# YqcC family protein: stepwise substitutions in a 70-residue minibinder

The target is a YqcC family protein from Pseudomonadota; the sequence used may be one domain of it.

Target sequence: MRHREEIILQITDAIEGELRRLELWELHTPAPEALLSEQPFCFDTLTFTQWLQWIFLVRVRKTITNGLPLPTRSDIHPLAEHVFADLDFDSAALLKSIKRFDRAISQSPDDTGSP

Starting binder, the first template: GKVDIWELWEWFLKFLKEVIRIIKEQGEESKGGENGFQKIRRPIKNNPKLRKKYEKAQEKWREFLKEQRQ

Predicted structure:
């Protein structure tokens, strides 16, 4: 496993840890029909934190463990910030972990990419 | 061709960021809504340009689901 993928898995663990600490981590999977939504990424059937747990983290981890390519860009932080603005909980650490994920995905290990 | 799920993901996040920008520029946001996804979904439904872009994402997502069943 590449060092970058190890870092990304550590970040997914941090996101899970924040979801658990905030009591947002669910013990039971959503109903099968919610996960089979015909809307992109179950956008209509899941809350944002359910989407993080059941779609996003699952897919990222599966991609890495299967040796498949990760996305080249990620910009989840603006969505999370917008969603969490109306919620009454301490989201700062969760938002920081999400931003860290976006940065890690968007940086290539071999990219001198400040053009 | 197979649907590249991560390419669709990148596109969809970029699209949602655009929706959020439009919401903020229009300045009006109901304070009654506590579901952040509902706040984003409503402008998509009510804006023909956003709805058309969203429908393109739906087509790709449905194709992805179809490929998963094979």
């Amino acid at each position: 496993m590449r060092h970058r993928e190890e870092i990304i898995l550590q970040i997914t663990d941090a996101i899970e840890g924040e979801l658990r600490r905030l009591e947002l981590w669910e013990l039971h999977t959503p109903a099968p029909e919610a996960l089979l939504s015909e809307q992109p990424f179950c956008f209509d059937t899941l809350t944002f934190t359910q989407w993080l747990q059941w779609i996003f983290l699952v897919r990222v981890r599966k991609t890495i463990t299967n040796g498949l390519p990760l996305p080249t860009r990620s910009d989840i932080h603006p969505l999370a910030e917008h969603v969490f603005a109306d919620l009454d909980f301490d989201s700062a650490a969760l938002l920081k972990s999400i931003k860290r994920f976006d940065r890690a995905i968007s940086q290539s290990p071999d990219d001198t990419g400040s053009p | 061709g197979k649907v590249d799920i991560w390419e669709l993901w990148e596109w969809f996040l970029k699209f949602l960021k655009e929706v959020i920008r439009i919401i903020k520029e229009q300045g009006e946001e109901s304070k009654g809504g506590e579901n952040g996804f509902q706040k984003i979904r409503r402008p998509i439904k009510n804006n023909p340009k956003l709805r058309k872009k969203y429908e393109k994402a739906q087509e790709k997502w449905r194709e992805f689901l179809k490929e998963q069943r094979q």

Every complex described here was modelled and every verdict on binding was computed from those models; nothing was measured in the laboratory.

1. Step 1 combined two substitutions, L16A and E34K. Leu16, in the middle of the binder's helix 1, lay against the target's Phe43 and Leu79. Glu34, in the loop before helix 2, made only marginal contact with the target's Leu87. The pair was inferior to the template by the score, so the template stayed. Ala16 still reached Leu79 but no longer Phe43, and the binder's Ile40 lost its contact with the target's His82. Lys34 sat much as Glu34 had. A likely reason is that alanine is too small to fill the greasy space leucine had occupied.

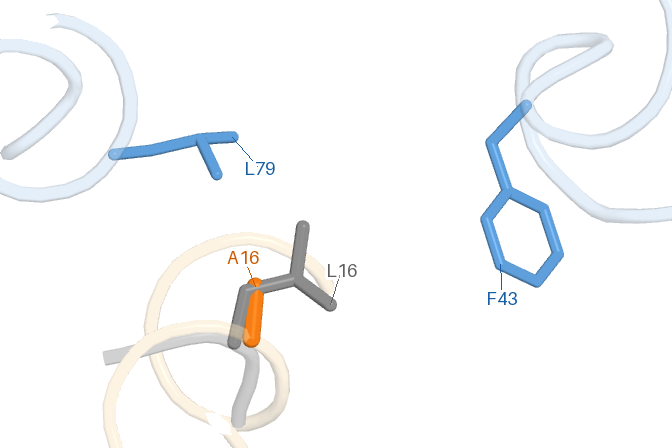
Close-up of L16A, with the old leucine in gray, the new alanine in orange and the target's Phe43 and Leu79 in blue. Here and below, any dashes link polar atoms that lie close in one sampled model; the text goes by what most predictions agree on, which may be fewer bonds.

2. Step 2 paired I23R with F37Y. Ile23, near the end of helix 1, grazed the target's His82. Phe37, at the start of helix 2, was buried among the target's Phe43, Thr47, Phe48, Trp51 and Leu79. The prediction put this pair behind the template, which was kept. Tyr37 held on to Phe43 alone, and Arg23 made no lasting contact, although the binder's Lys17 gained some contact with the target's Asp75. Tyrosine's added hydroxyl may have been poorly suited to such nonpolar surroundings, but the two changes were not separated.

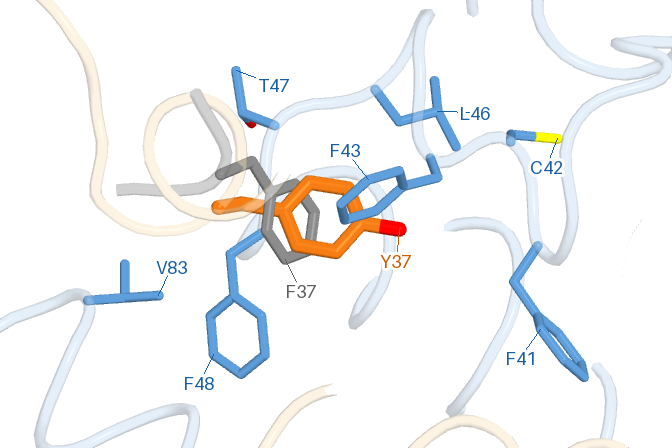
Close-up of F37Y beside the target's Phe43, Thr47 and Phe48.

3. Step 3 brought in L8A and L65I. Leu8, in the first half of helix 1, rested on the target's Phe41; Leu65, near the end of helix 3, lightly touched the target's Ser37 and Glu38. This variant was predicted to diminish binding, and the template was unchanged. Ala8 still met Phe41, but Ile65 lost its light contacts. Nearby, the binder's Trp61 moved off Glu38 and Arg62 lost its salt bridge to the same residue, while Ile5 gained contact with the target's Arg59. The smaller alanine and the lost charge pair may both have contributed.

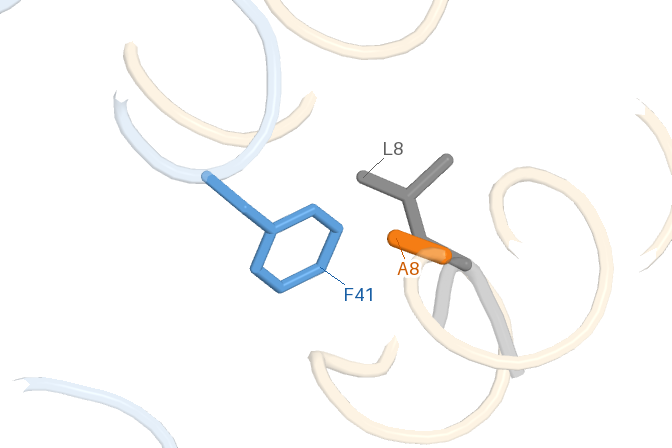
Close-up of L8A at the target's Phe41.

4. Step 4 tested L8F together with I20L, both in helix 1. Leu8 touched the target's Phe41, and Ile20, two turns from the helix's end, sat between the target's Leu79 and His82. The double variant came out behind in the prediction and was not carried forward. Phe8 kept its contact with Phe41, whereas Leu20 kept His82 and lost Leu79. The lost hydrophobic contact at position 20 is a plausible cause, since leucine carries its bulk differently from isoleucine, though L8F cannot be cleared.

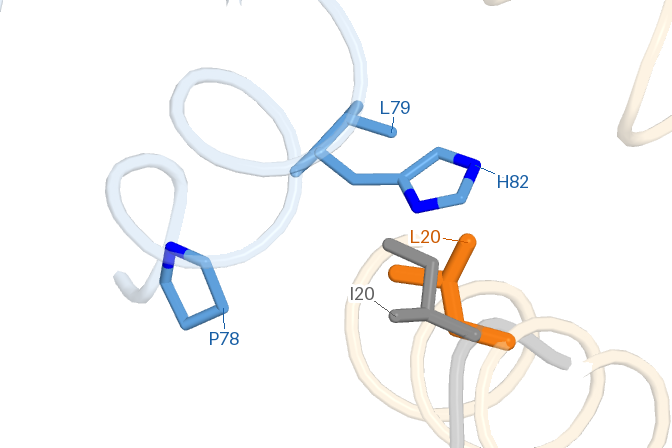
Close-up of I20L near the target's Leu79 and His82.

5. Step 5 joined F37N to Q58E. Phe37 filled the nonpolar site formed by the target's Phe43, Thr47, Phe48, Trp51 and Leu79. Gln58, in helix 3, hydrogen-bonded to the target's Gln39 and lay against Pro40. By the score the variant was about level with the template, which remained in place. Asn37 kept Phe43 and Phe48 and gained a hydrogen bond to the backbone of the target's Leu46; Glu58 retained both the hydrogen bond to Gln39 and the contact with Pro40. Elsewhere, Leu13 lost the target's Ile76 and Tyr54 lost Phe43. The new hydrogen bond may have offset part of the lost packing.

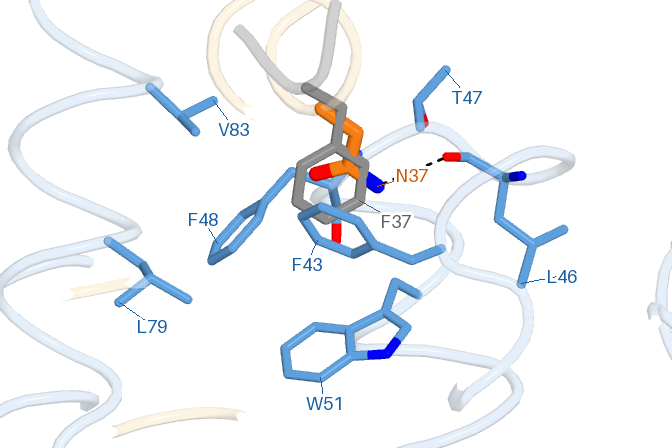
Close-up of F37N with the target's Phe43, Leu46 and Phe48.

6. Step 6 combined F12I and F37R. Phe12, in helix 1, was set against the target's Pro40, Phe41 and Phe43, and Phe37 occupied its nonpolar site around Phe43, Phe48 and Trp51. The result was far inferior by the score, and the template did not change. The modelled placement was too uncertain for any new contacts to be read. A charged arginine in place of a buried aromatic is the more obvious liability, but losing the ring at position 12 may have mattered as well.

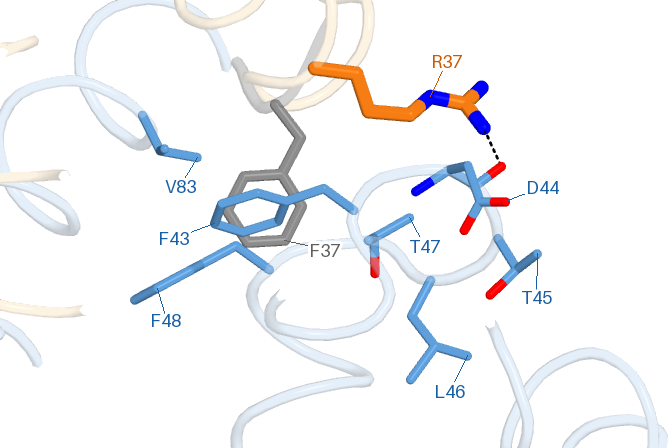
Close-up of F37R near the target's Phe43, Thr47 and Phe48.

7. Step 7 introduced F12P and G33V. Phe12 covered the target's Pro40, Phe41 and Phe43, while Gly33, in the loop between helices 1 and 2, came only just within reach of the target's Asp86. Binding was predicted to diminish greatly, so the template was retained. No trustworthy arrangement of the complex emerged, and the new contacts are therefore unknown. Proline commonly disrupts a helix when placed within one, and it also removed the aromatic ring, so F12P is the likelier source of the trouble.

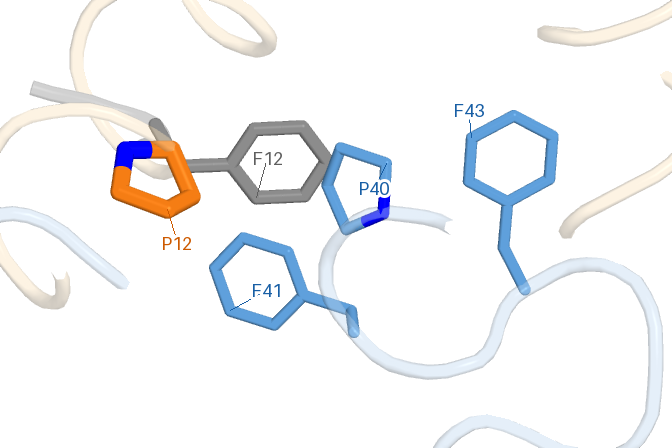
Close-up of F12P at the target's Pro40, Phe41 and Phe43.

8. Step 8 put F37Y alongside L16R. Leu16 contacted the target's Phe43 and Leu79; Phe37 shared both of those residues and also reached Thr47, Phe48 and Trp51. This combination fell far behind the template in the prediction and was dropped. The model gave no dependable position for either new side chain. Arginine's positive charge in a nonpolar part of the interface probably weighed heavily, with the tyrosine perhaps adding to the cost.

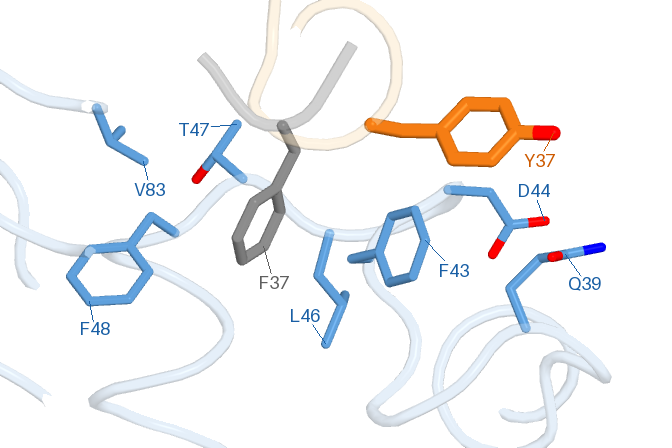
Close-up of F37Y beside the target's Phe43, Leu46 and Phe48.

9. Step 9 made the substitutions E10F and Y54R. Glu10, in helix 1, lay along the target's Pro71 and Arg73 and hydrogen-bonded to the backbone of Thr72 and Arg73. Tyr54, in helix 3, hydrogen-bonded to the target's Gln39 and also touched Pro40 and Phe43. The variant was far inferior by the score, leaving the template as it was. Its predicted pose was unreliable, so no replacement contacts can be named. Phenylalanine cannot supply glutamate's negative charge or its hydrogen bonds, and arginine lacks tyrosine's ring; either loss could account for the drop.

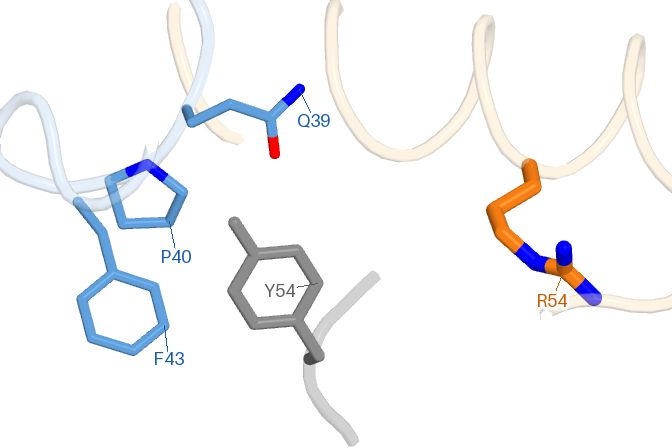
Close-up of Y54R near the target's Gln39, Pro40 and Phe43, with the variant laid onto the earlier design's pose.

10. Step 10 coupled L16I with R41G. Leu16 touched the target's Phe43 and Leu79, and Arg41, in helix 2, lay over Phe43 and Asp44. The pair was predicted to bind less well than the template and was not kept. Ile16 preserved both of leucine's contacts, whereas Gly41 retained only a trace of contact with Phe43 and none with Asp44. The loss of arginine's long, positively charged side chain beside an aspartate is the clearer explanation, although a subtler misfit of isoleucine is possible.

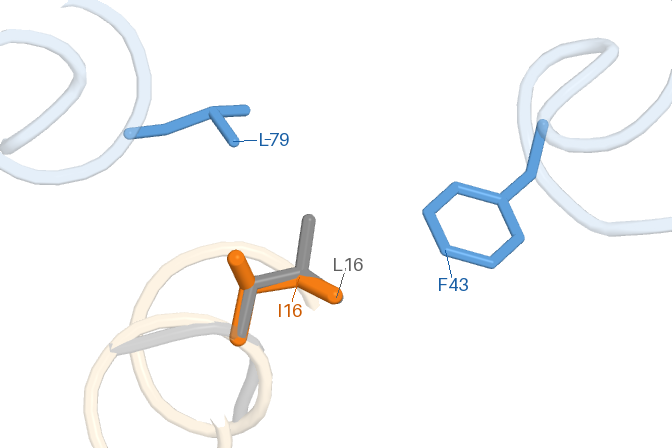
Close-up of L16I against the target's Phe43 and Leu79.

11. Step 11 applied I40M and P43V, both in helix 2. Ile40 sat on the target's Phe43 and His82; Pro43 had no lasting contact with the target. This variant was superior by the score and became the new template. Met40 kept both earlier contacts and added Leu79, while Val43 remained clear of the target. The binder's Lys39 lost its salt bridge with the target's Asp86. Methionine's longer, flexible nonpolar side chain probably helped it reach Leu79, but a contribution from P43V cannot be excluded.

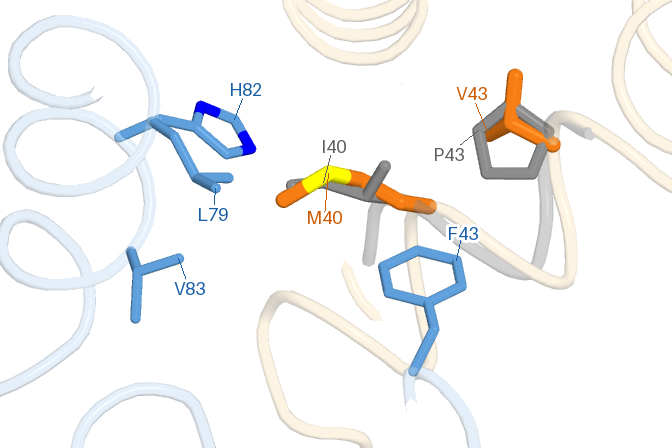
Close-up of I40M and P43V, with the target's Phe43, Leu79 and His82.

12. Step 12, built on that template, combined L13F and F37N. Leu13, in helix 1, touched the target's Ile76. Phe37 now reached Val83 in addition to Phe43, Thr47, Phe48, Trp51 and Leu79. The prediction ranked the pair behind the template, which stayed. Phe13 turned to Trp51 and Leu79, but Asn37 held only Phe43. The binder's Ile44 and Tyr54 also lost Phe43, and Gln58 lost its hydrogen bond to the target's Gln39. Small, polar asparagine probably could not replace the broad nonpolar contact of phenylalanine here.

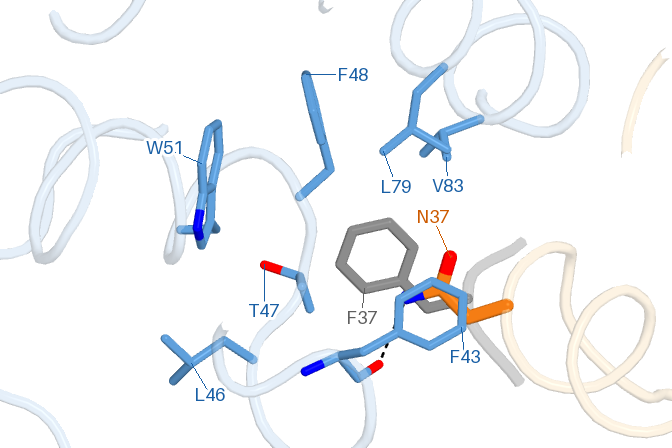
Close-up of F37N at the target's Phe43, Phe48, Trp51 and Leu79.

13. Step 13 carried G1S and F64W. Gly1, at the start of the chain, did not contact the target, and Phe64, near the end of helix 3, just brushed the target's Arg59. The pair was predicted to boost binding, and both substitutions passed into the template. Ser1 still had no contact, but Trp64 now lay firmly against Arg59. Tryptophan's larger aromatic surface is a reasonable explanation, since such rings often sit well beside a positively charged arginine.

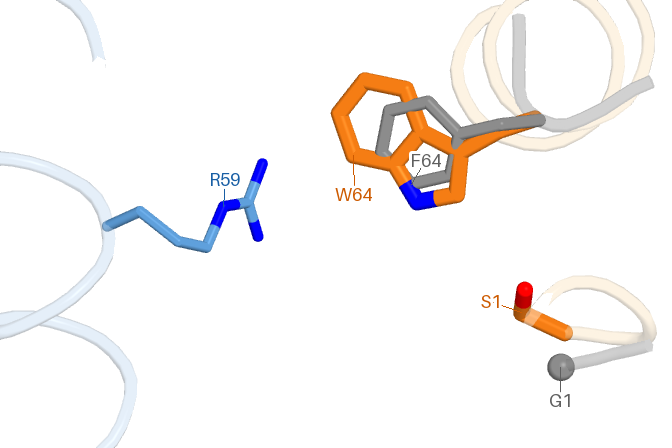
Close-up of F64W and G1S, with the target's Arg59.

14. Step 14 placed two arginines in helix 1, L8R and L16R. Leu8 touched the target's Phe41, and Leu16 touched Phe43 and Leu79. The double variant came out far behind in the prediction, and the template was kept. The model did not place the binder with enough certainty to describe new contacts. Two positive charges had replaced two nonpolar side chains facing nonpolar residues, a likely penalty that cannot be divided between the positions.

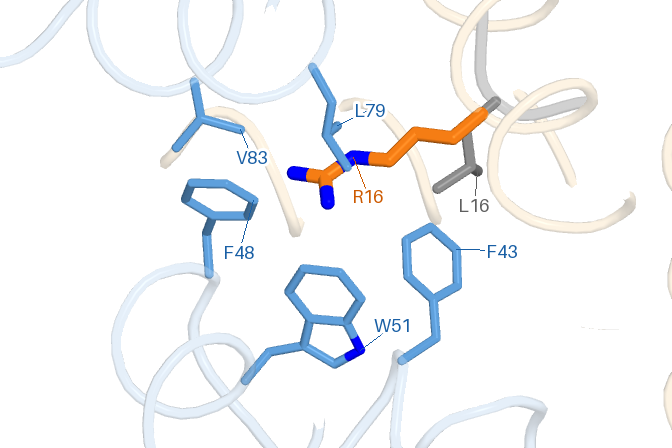
Close-up of L16R near the target's Phe43 and Leu79, with the variant laid onto the earlier design's pose.

15. Step 15 tried L16F with W64E. Leu16 held the target's Phe43 and Leu79, and Trp64 lay against Arg59. By the score this was inferior to the template, so neither change was adopted. Phe16 met Phe41 and Phe43 but gave up Leu79, and Glu64 made no lasting contact despite its charge being opposite to that of Arg59. Three neighbors in the binder lost contacts: Leu8 with Phe41, Trp9 with Trp51, and Phe12 with Phe43. The bulkier ring at position 16 may have crowded this closely packed area.

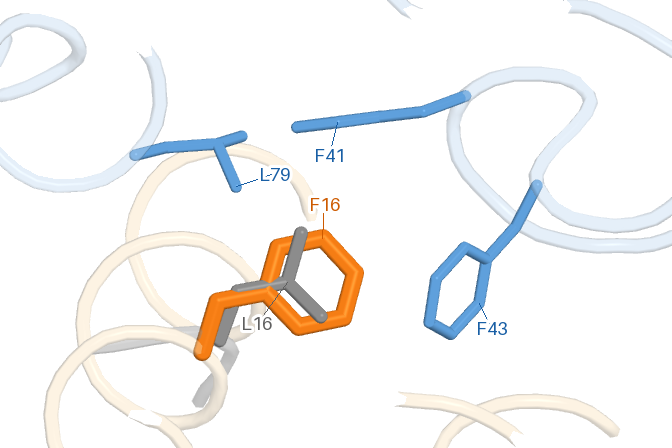
Close-up of L16F with the target's Phe41, Phe43 and Leu79.

16. Step 16 shortened two nonpolar side chains in helix 1 through F12V and I20V. Phe12 touched the target's Pro40, Phe41 and Phe43; Ile20 touched Leu79 and His82. Predicted binding diminished sharply, and the template was left alone. Val12 kept only Phe41, and Val20 kept only His82. Both positions had lost nonpolar surface, which probably explains the result, though not how much each contributed.

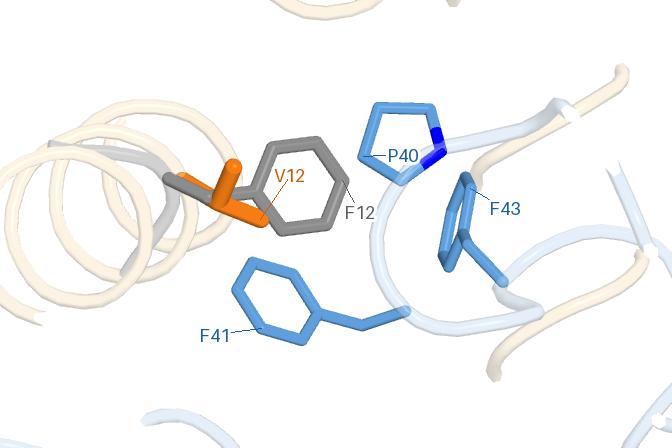
Close-up of F12V at the target's Pro40, Phe41 and Phe43.

17. Step 17 changed adjacent residues of helix 1, W9M and E10D. Trp9 was in contact with the target's Phe41, Trp51, Phe56 and Ile76. Glu10 lay on Pro71 and Arg73, with a salt bridge to Arg73 and a hydrogen bond to the backbone of Thr72. The variant was superior by the score and replaced the template. Met9 kept all but Ile76, and Asp10 kept Arg73 and its salt bridge but lost Pro71 and Thr72. The binder's Ile5 gained Arg59, Trp6 lost a hydrogen bond to Thr63, and Lys14 came near the like-charged Arg73. These contacts, mostly losses, do not explain the gain.

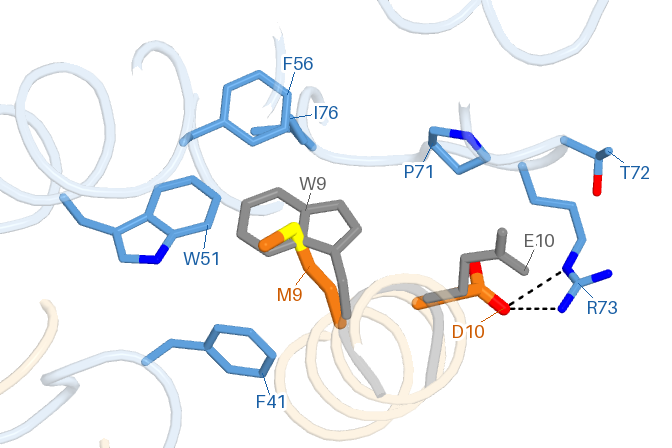
Close-up of W9M and E10D, with the target's Phe41, Trp51, Phe56 and Arg73.

18. Step 18 combined F12L and M40Q. Phe12 rested on the target's Pro40, Phe41 and Phe43, and Met40 on Phe43 and Leu79. The pair was far inferior by the score, so the template held. Leu12 kept only Phe41, while Gln40 exchanged its nonpolar contacts for a hydrogen bond with His82. The binder's Leu16 lost Leu79, Arg62 lost its salt bridge with Glu38, and Leu65 also left Glu38. Losing an aromatic ring and a nonpolar side chain together probably cost more than one hydrogen bond returned.

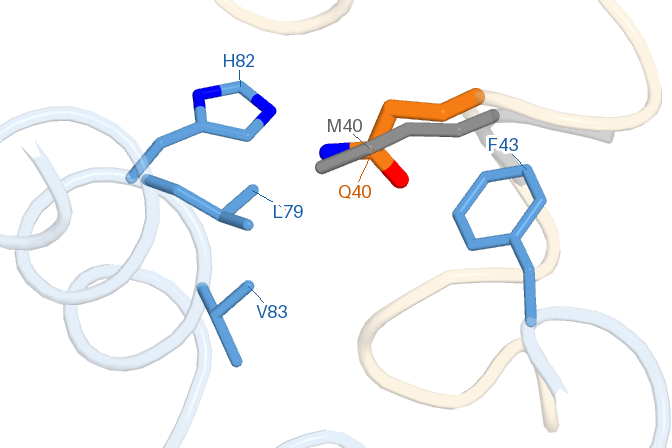
Close-up of M40Q near the target's Phe43, Leu79 and His82.

19. Step 19 made K17N and W64I. Lys17, in helix 1, formed a salt bridge with the target's Asp75 and touched Pro78; Trp64 lay against Arg59. The prediction placed this variant behind the template, which was not replaced. Asn17 kept a hydrogen bond to Asp75 but lost Pro78, and Ile64 had no lasting contact. Trp6 gained Phe56, while Leu16 lost Leu79 and Met40 lost Phe43. Replacing a charged partner of Asp75 with a neutral one, and removing the ring beside Arg59, are both plausible causes.

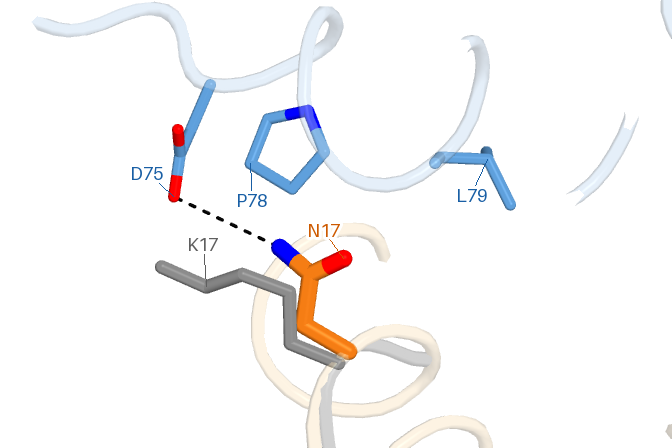
Close-up of K17N with the target's Asp75 and Pro78.

The best design overall was the template from step 17. It carried G1S, W9M, E10D, I40M, P43V and F64W, and was far superior to the starting binder by the score.

Final binder: SKVDIWELMDWFLKFLKEVIRIIKEQGEESKGGENGFQKMRRVIKNNPKLRKKYEKAQEKWREWLKEQRQ

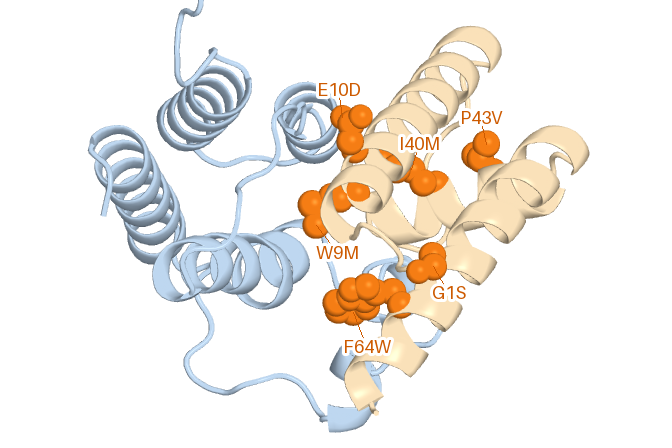
The whole final complex, with the target in pale blue, the binder in pale orange and the side chains that differ from the start as orange spheres.

What this target wants from a binder

The predictions favor a nonpolar face on helix 1 and helix 2, set against the target's Phe41, Phe43 and Leu79. Position 12 calls for phenylalanine: isoleucine, proline, valine and leucine all accompanied large predicted losses, though always with a second substitution. Position 16 favors leucine; alanine, isoleucine and phenylalanine fared worse, and both arginine variants much worse. Position 8 should stay nonpolar, with leucine ahead of the pairs containing alanine or phenylalanine. Isoleucine is the safest choice at position 20, and methionine looks suitable at 40 and acceptable at 9.

Position 37 favors phenylalanine, but less strictly: asparagine was level in one pairing and behind in another, while tyrosine and arginine appeared only in variants that lost ground.

Around this nonpolar center, charge should match the target. An acid at position 10 suits Arg73, lysine at 17 suits Asp75, and arginine at 41 probably helps beside Asp44. Tryptophan is favored at 64, against Arg59, where glutamate and isoleucine lost contact. On helix 3, Tyr54, Gln58 and Trp61 all hydrogen-bond around the target's Ser37 and Gln39. They are sensible to keep, although Trp61 was never varied and Q58E was tolerated in its one test.

The main things to avoid are positive charge in the nonpolar center, shortened side chains at positions 12 and 20, and proline within helix 1. Since every step changed two residues, these preferences are best treated as predictions to be tested one substitution at a time.